Side-chain replacements in a nanobody against a plant cupin domain

The starting design was a nanobody of 124 residues, modelled against a cupin domain-containing protein from flowering plants that is annotated as an (S)-ureidoglycine aminohydrolase. It sat mainly across the target's strands, held by its three binding loops (CDRs) and one framework residue.

Target sequence: MAPKGPSRHGAPFAVNRWGCPPSKFPWTYSAKETCYLLKGKVKVYPEGSADEYVEIKAGDFVVFPKGMSCTWDVSETVDKHYNFE

Starting design: QVQLQESGGGLEQAGDSLRLSCAASGLTSSDGDMGWFRQAPGKEREFVAYIWSSSGSTYYTNSVKGRFTISRDNAKNTVYLQMNSLKPEDTAVYYCARQNLSKPGPPSEDSYYWGQGTQVTVSS

Co-folded model of the target and the binder:
Amino acid sequence: MAPKGPSRHGAPFAVNRWGCPPSKFPWTYSAKETCYLLKGKVKVYPEGSADEYVEIKAGDFVVFPKGMSCTWDVSETVDKHYNFE
Amino acid sequence: QVQLQESGGGLEQAGDSLRLSCAASGLTSSDGDMGWFRQAPGKEREFVAYIWSSSGSTYYTNSVKGRFTISRDNAKNTVYLQMNSLKPEDTAVYYCARQNLSKPGPPSEDSYYWGQGTQVTVSS
Repeated sequence: MAPKGPSRHGAPFAVNRWGCPPSKFPWTYSAKETCYLLKGKVKVYPEGSADEYVEIKAGDFVVFPKGMSCTWDVSETVDKHYNFE
Repeated sequence: QVQLQESGGGLEQAGDSLRLSCAASGLTSSDGDMGWFRQAPGKEREFVAYIWSSSGSTYYTNSVKGRFTISRDNAKNTVYLQMNSLKPEDTAVYYCARQNLSKPGPPSEDSYYWGQGTQVTVSS
């Protein structure tokens, strides 16, 4: 009797989990990263942008390309699944 | 292996200036962004100043913007933090950091190579 695993077409198997409290910090993605946000709210600004951002909130699915430089402006504690290539 | 060595910390008066240096050895083409972080007693380590390695653009936490300047001298593999108009709230251990590009994923302690830290104390 093997346990029944989840079945979802097109979804990656998420084995990695990460979170942080409200904060602002810069980052560069060294690999393409797929992100599914379980909790929280964050604005991600591409490098050099003061007013262009992607807002990510609970339930959102986002892909960050390899080499993307940005800042994270976390307004609510984040909890996410991620995967990378 | 990458090694980072900070210097230049000390005891200063409010309004003074201080320049921190961070010499790096063992760098490879896979080493990434550079930055300064700080940790005050009883607080979490916080971001201060950053250089994105690909563009050379800089970014600062709000409390130091206009007062601190991060720069680099590529010939010496050295990163600097010029700290002007120091305030008592700038008191902390300052750490230089270099992103480890072999550690993909979101930011963690493992995302960076770290120096040992240099103490900066600012009295009123």

Residues are numbered sequentially along each chain, without an antibody scheme. The binder's F47, from the framework, joined Y50, W52 and Y59 of CDR2 around the target's P26, while S55 and S57 hydrogen-bonded to E47 in a target loop. D33 in CDR1 hydrogen-bonded to the target's T28. From CDR3, Q99, P107, S111 and Y112 met the target's W27, and P104, P106 and P107 together covered its W18, F25, K80, Y82 and F84.

All structures and binding changes here were computed, and none was measured. Each design was made from the best one so far, called the reference, and compared with it.

The first design combined S29F, S57R, Q99K and D110E, and the model suggested that these replacements would improve binding. In CDR2, R57 exchanged serine's hydrogen bond to the target's E47 for a salt bridge and also reached its G48. K99 kept glutamine's contacts with the target's W27 and T28 backbone, and binder W52 gained a hydrogen bond to T28. Positions 29 and 110 made no lasting contact before or after. The charge pair was a plausible contributor, but no replacement was tested alone. All four were carried into the new reference.

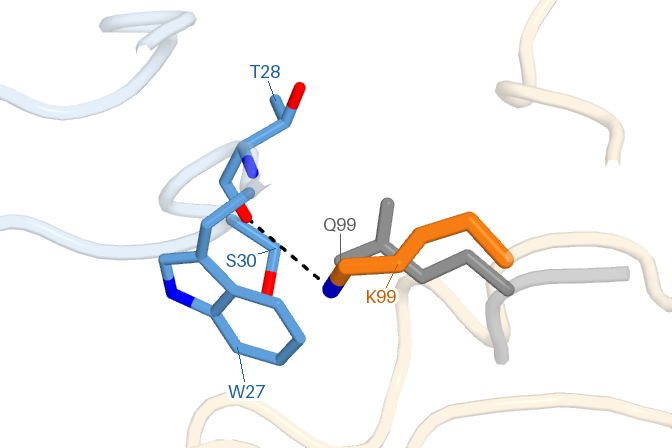
Q99K beside target W27, T28 and S30, with the old side chain gray, the new one orange and target residues blue. In every panel, a dashed line is a polar contact in that particular model; a bond that most other predictions lack is treated as absent in the text.

Y59H was evaluated next, and the prediction was unfavorable. This CDR2 tyrosine had rested against the target's P26 and T71. Histidine kept only T71, and binder W52 lost its own contact with that threonine. The smaller, more polar ring probably filled the space less well, so tyrosine stayed.

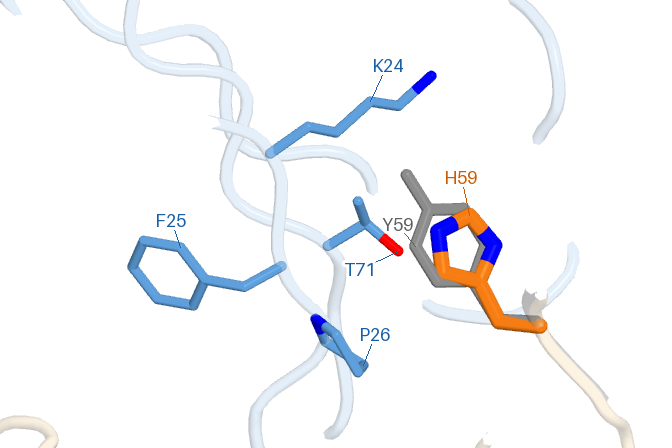
Y59H with target K24, F25, P26 and T71.

The D33N variant was predicted to be a far worse binder than the reference. The CDR1 aspartate had hydrogen-bonded to the target's T28, and with asparagine the model could no longer place the binder reliably. The two side chains are nearly the same size, which suggested that the charge or the paired acceptor oxygens mattered.

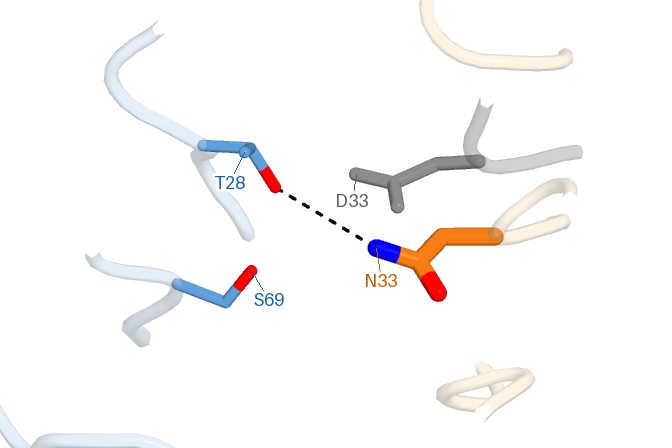
D33N with target T28 and S69.

W52T made modelled binding much weaker. This CDR2 tryptophan had spanned the target's P26, E47, S69 and T71, with hydrogen bonds to T28 and the W27 backbone. No dependable complex emerged with threonine, which was probably too small to bridge those residues.

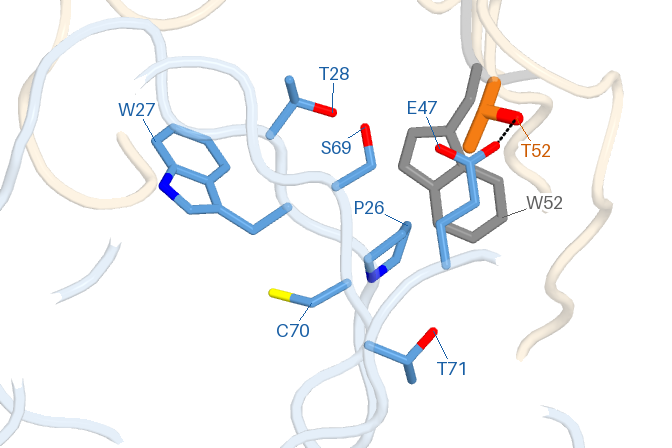
W52T with target P26, W27, T28, E47, S69, C70 and T71.

With Y50N, S55R, R57K and K103V, predicted affinity went down sharply, and the binder's position became uncertain. The set removed a ring from the target's P26 and changed both hydrogen-bonding partners of its E47, while K103 in CDR3 had only grazed its S30. Keeping positive charge near the glutamate was not enough in this combination.

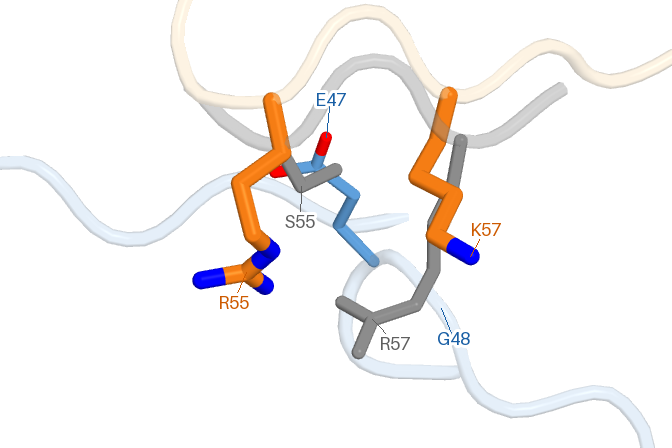
R57K and S55R with target E47 and G48.

Introducing R57A, Y59N, S111W and Y112M together would, by the model's account, severely compromise binding. The first two removed the salt bridge to the target's E47 and a ring over its P26 and T71. The others reshaped two CDR3 residues against its W27. Without a trustworthy structure, the loss could not be apportioned.

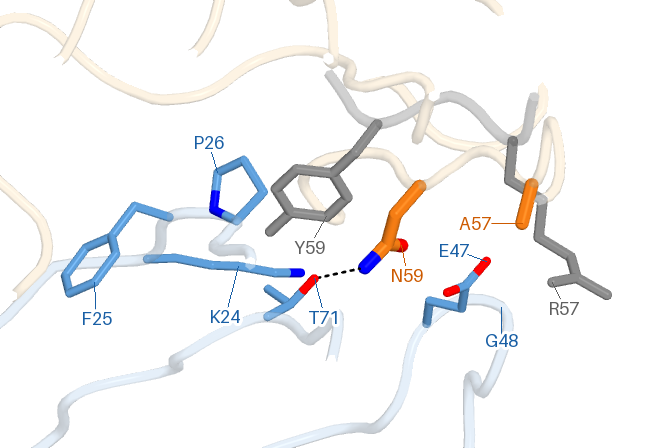
Y59N and R57A with target K24, F25, P26, E47, G48 and T71.

For P107L, the computed verdict was strongly unfavorable, and the docking was unreliable. This CDR3 proline had nestled among the target's W18, F25 and W27, with a backbone hydrogen bond to W18. Leucine is also nonpolar, so the site probably needed proline's compact ring or its restraint on the backbone.

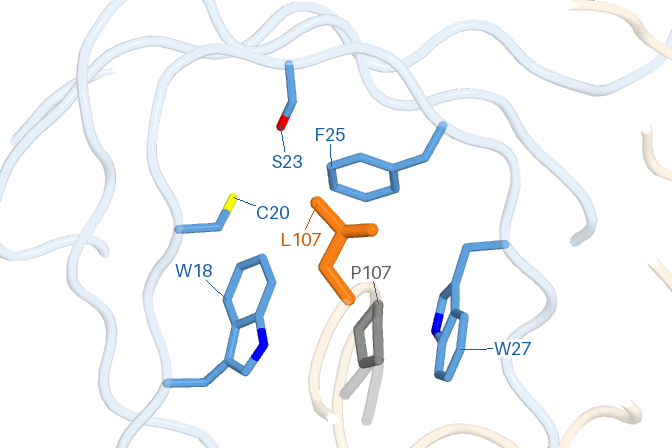
P107L with target W18, C20, S23, F25 and W27.

The design carrying D33V, Y50G, Y59P and Y112F ranked as a far poorer predicted binder than the reference, with no clear placement. Valine could not hydrogen-bond to the target's T28, glycine and proline stripped two rings from around its P26, and phenylalanine removed a hydroxyl near its W27. The harsher replacements could have masked any effect of that last, mild one.

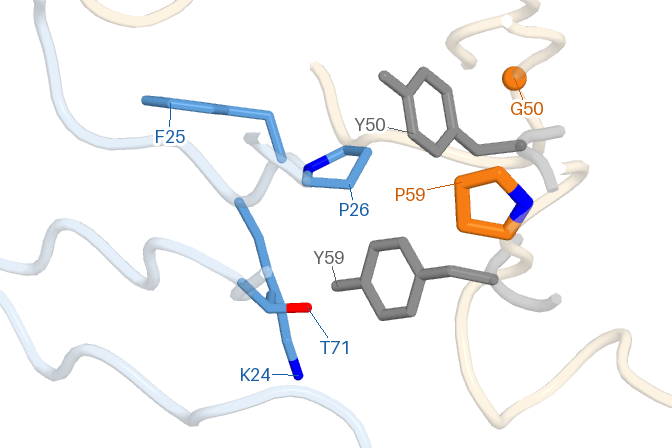
Y59P and Y50G with target K24, F25, P26 and T71.

S111L weakened predicted binding greatly. Both serine and leucine at this CDR3 position lay against the target's W27, so the contacts did not explain the drop. The larger side chain may have crowded the loop.

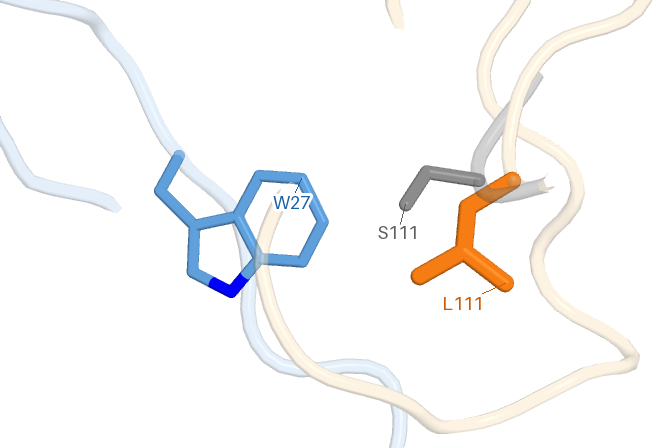
S111L with target W27.

Expected affinity fell steeply for Y50W, P106N, S108Y and E110D, and the model found no convincing arrangement. Y50W enlarged the ring against the target's P26, while P106N put a polar amide where proline had met its W18 and Y82. Binder positions 108 and 110 had made no regular contact, making the first two replacements likelier causes.

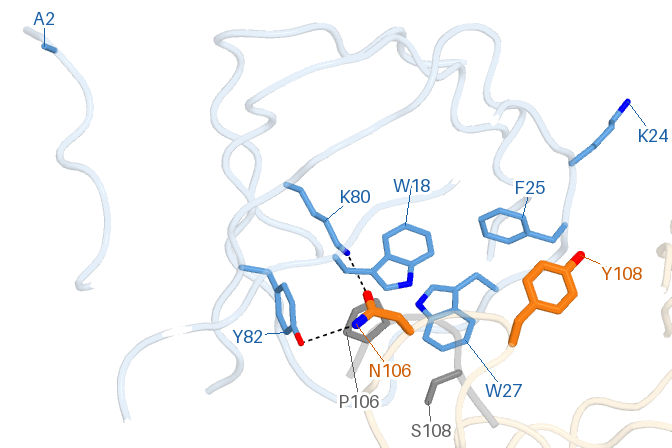
P106N and S108Y with target W18, K24, F25, W27, K80 and Y82.

A design with D33E, L101D, P106Q and P107H would probably bind far less well. It lengthened the acid that bonded to the target's T28, added charge where leucine had brushed its S30, and replaced both CDR3 prolines facing its aromatic patch. The modelled complex was too uncertain to interpret, though D33 and P107 had each already proved sensitive alone.

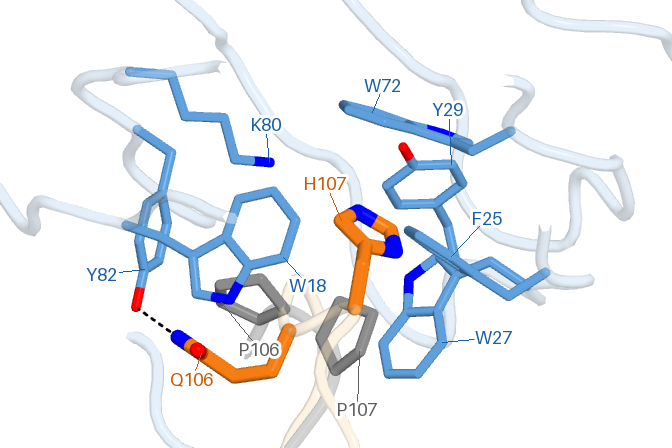
P107H and P106Q with target W18, F25, W27, K80 and Y82.

S54G, R57F, L101V and P106E were assessed together, and the forecast was highly unfavorable, with no reliable binding mode. Binder S54 and L101 had been at the fringe of the interface. More telling, perhaps, phenylalanine could not form a salt bridge with the target's E47, and glutamate brought charge to a position facing its W18 and Y82.

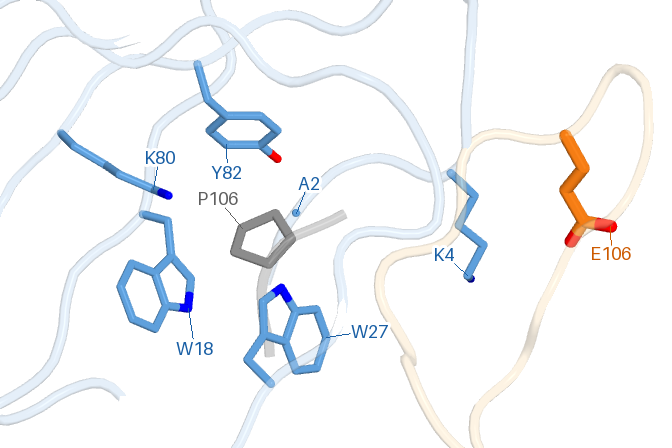
P106E, overlaid on the reference pose, with target W18, W27, K80 and Y82.

The P104G variant was predicted to be a better binder than the reference. This CDR3 proline had leaned on the target's A31 and F84, whereas glycine only skimmed those residues and S30. Meanwhile, binder K99 came against the target's T28, and the backbone of binder K103 gained a hydrogen bond to its S30. Glycine's flexibility probably let the loop settle more favorably. This design became the reference.

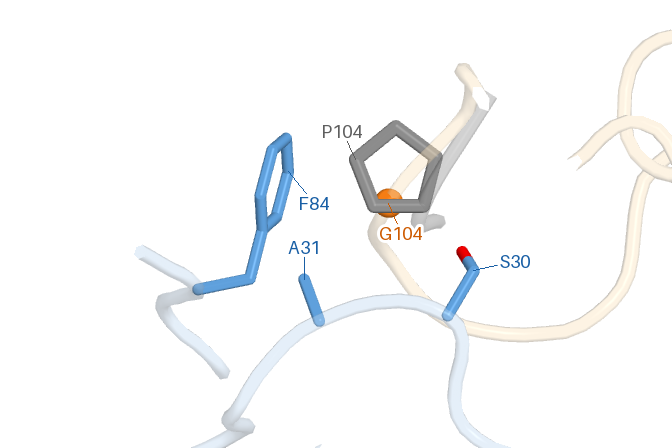
P104G with target S30, A31 and F84.

P106L made computed binding much weaker. Proline had contacted the target's W18, K80 and Y82, and leucine lost Y82. Neighboring binder G105 gained backbone hydrogen bonds to the target's W27 and E33, suggesting a shifted loop, but these did not compensate. Proline probably supplied both fit and loop shape.

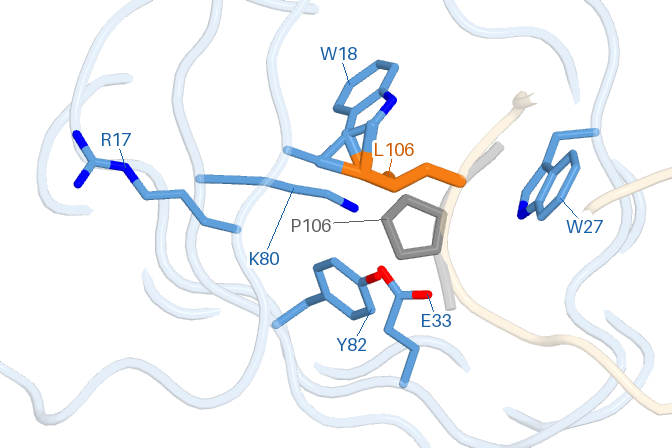
P106L with target W18, W27, E33, K80 and Y82.

Predicted affinity dropped a long way with Y50E, G105D, P107D and Y112H, leaving the binder without a credible position. Acids replaced the ring against the target's P26, the proline among its aromatics, and a glycine close to its E33, where like charges could repel. Histidine also shrank the ring beside its W27. Burying charge was a likely, though unisolated, cost.

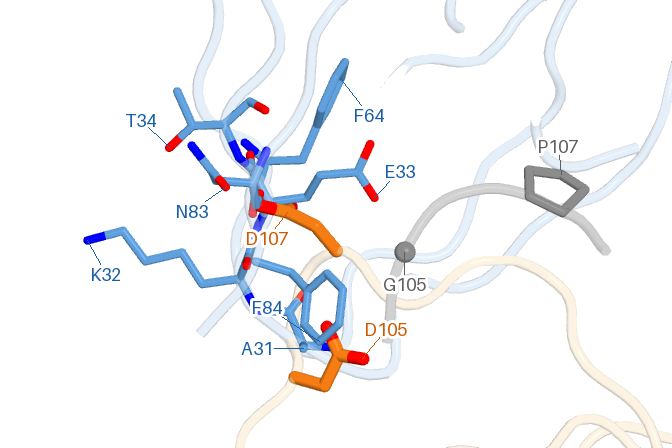
P107D and G105D, overlaid on the reference pose, with target A31, K32, E33, F64 and F84.

The combination of D31S, W52Y, R57S and E110D was expected to impair binding. Y52 still met the target's P26, E47 and S69, but hydrogen-bonded to T71 and the C70 backbone instead of the W27 backbone. S57 returned to a hydrogen bond with the target's E47, giving up the salt bridge and G48. Binder positions 31 and 110 had no steady partner either way. Tyrosine preserved a bound pose where threonine had not, consistent with a need for a broad ring, but the design was set aside.

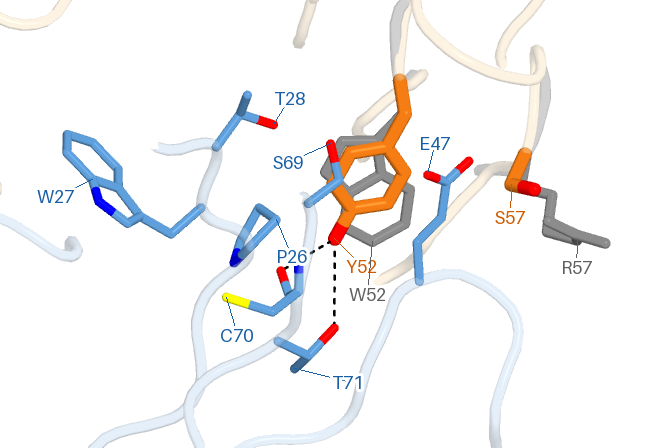
W52Y and R57S with target P26, W27, T28, E47, S69, C70 and T71.

On evaluation, Y50R was deeply unfavorable for predicted binding, and the pose became doubtful. This CDR2 tyrosine had lain against the target's P26. Aromatic rings stack well on proline, and a flexible, charged arginine probably could not reproduce that fit.

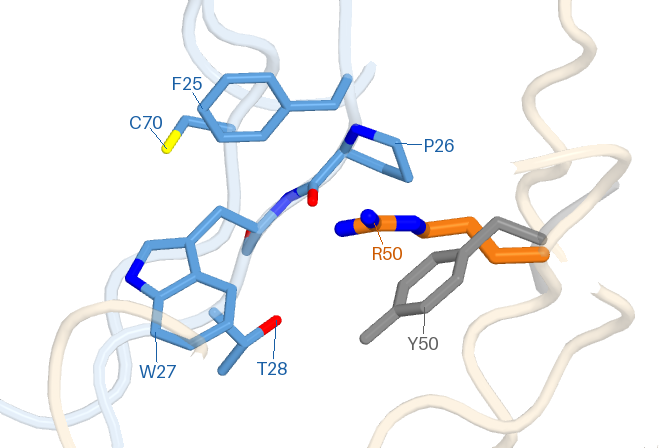
Y50R, overlaid on the reference pose, with target F25, P26, W27 and T28.

With Y59R, P106S, P107R and S108K, the variant was modelled as a much worse binder than the reference and could not be placed with confidence. It lost the tyrosine against the target's F25, P26 and T71 and both prolines against its W18. Binder S108 had had no stable partner. Polar and charged residues appeared ill suited to these largely nonpolar surfaces.

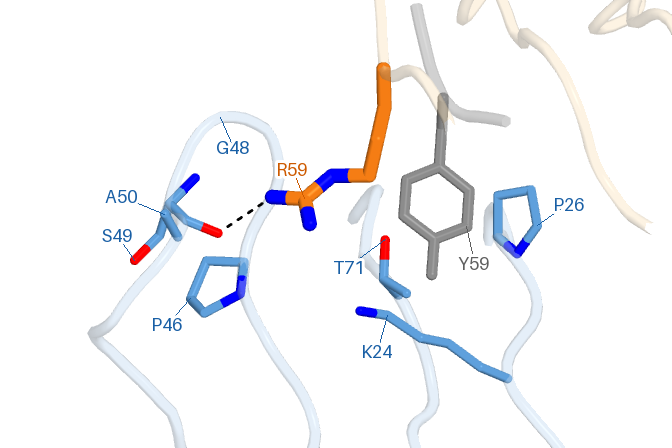
Y59R with target K24, P26, P46, G48 and T71.

The best design overall carried S29F, S57R, Q99K, P104G and D110E. It was predicted to bind far better than the start, with a confidently modelled interface.

Final design: QVQLQESGGGLEQAGDSLRLSCAASGLTFSDGDMGWFRQAPGKEREFVAYIWSSSGRTYYTNSVKGRFTISRDNAKNTVYLQMNSLKPEDTAVYYCARKNLSKGGPPSEESYYWGQGTQVTVSS

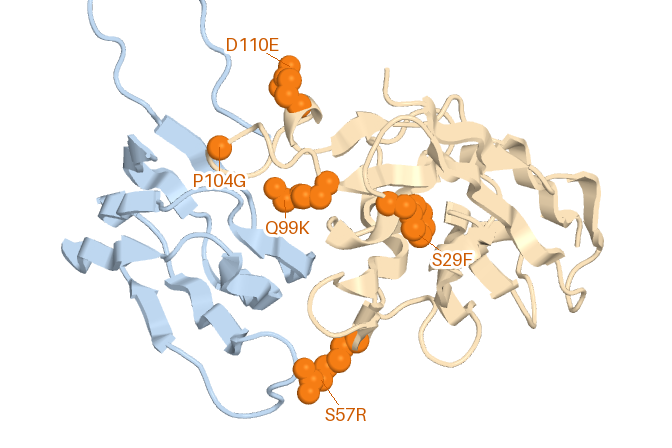
The final complex, with the target pale blue, the binder pale orange and side chains that differ from the start as orange spheres.

The predictions favored a binder that surrounded the target's P26 with aromatic rings, particularly Y50, W52 and Y59, and fitted the compact prolines P106 and P107 against the aromatic patch around its W18. They favored aspartate at binder position 33 for the target's T28, a small serine at 111 beside its W27, and flexible glycine at 104. The target's E47 was well served by S55 and R57, and its W27 and T28 by K99, although the arginine and lysine were gained only as part of a group.

The predictions argued against shrinking the CDR2 rings, putting charge on the nonpolar surfaces, or using leucine at binder positions 106, 107 or 111. Shape seemed to matter more than added hydrophobic bulk, and prolines had to be judged individually, since the model preferred losing the one at 104 and keeping those at 106 and 107.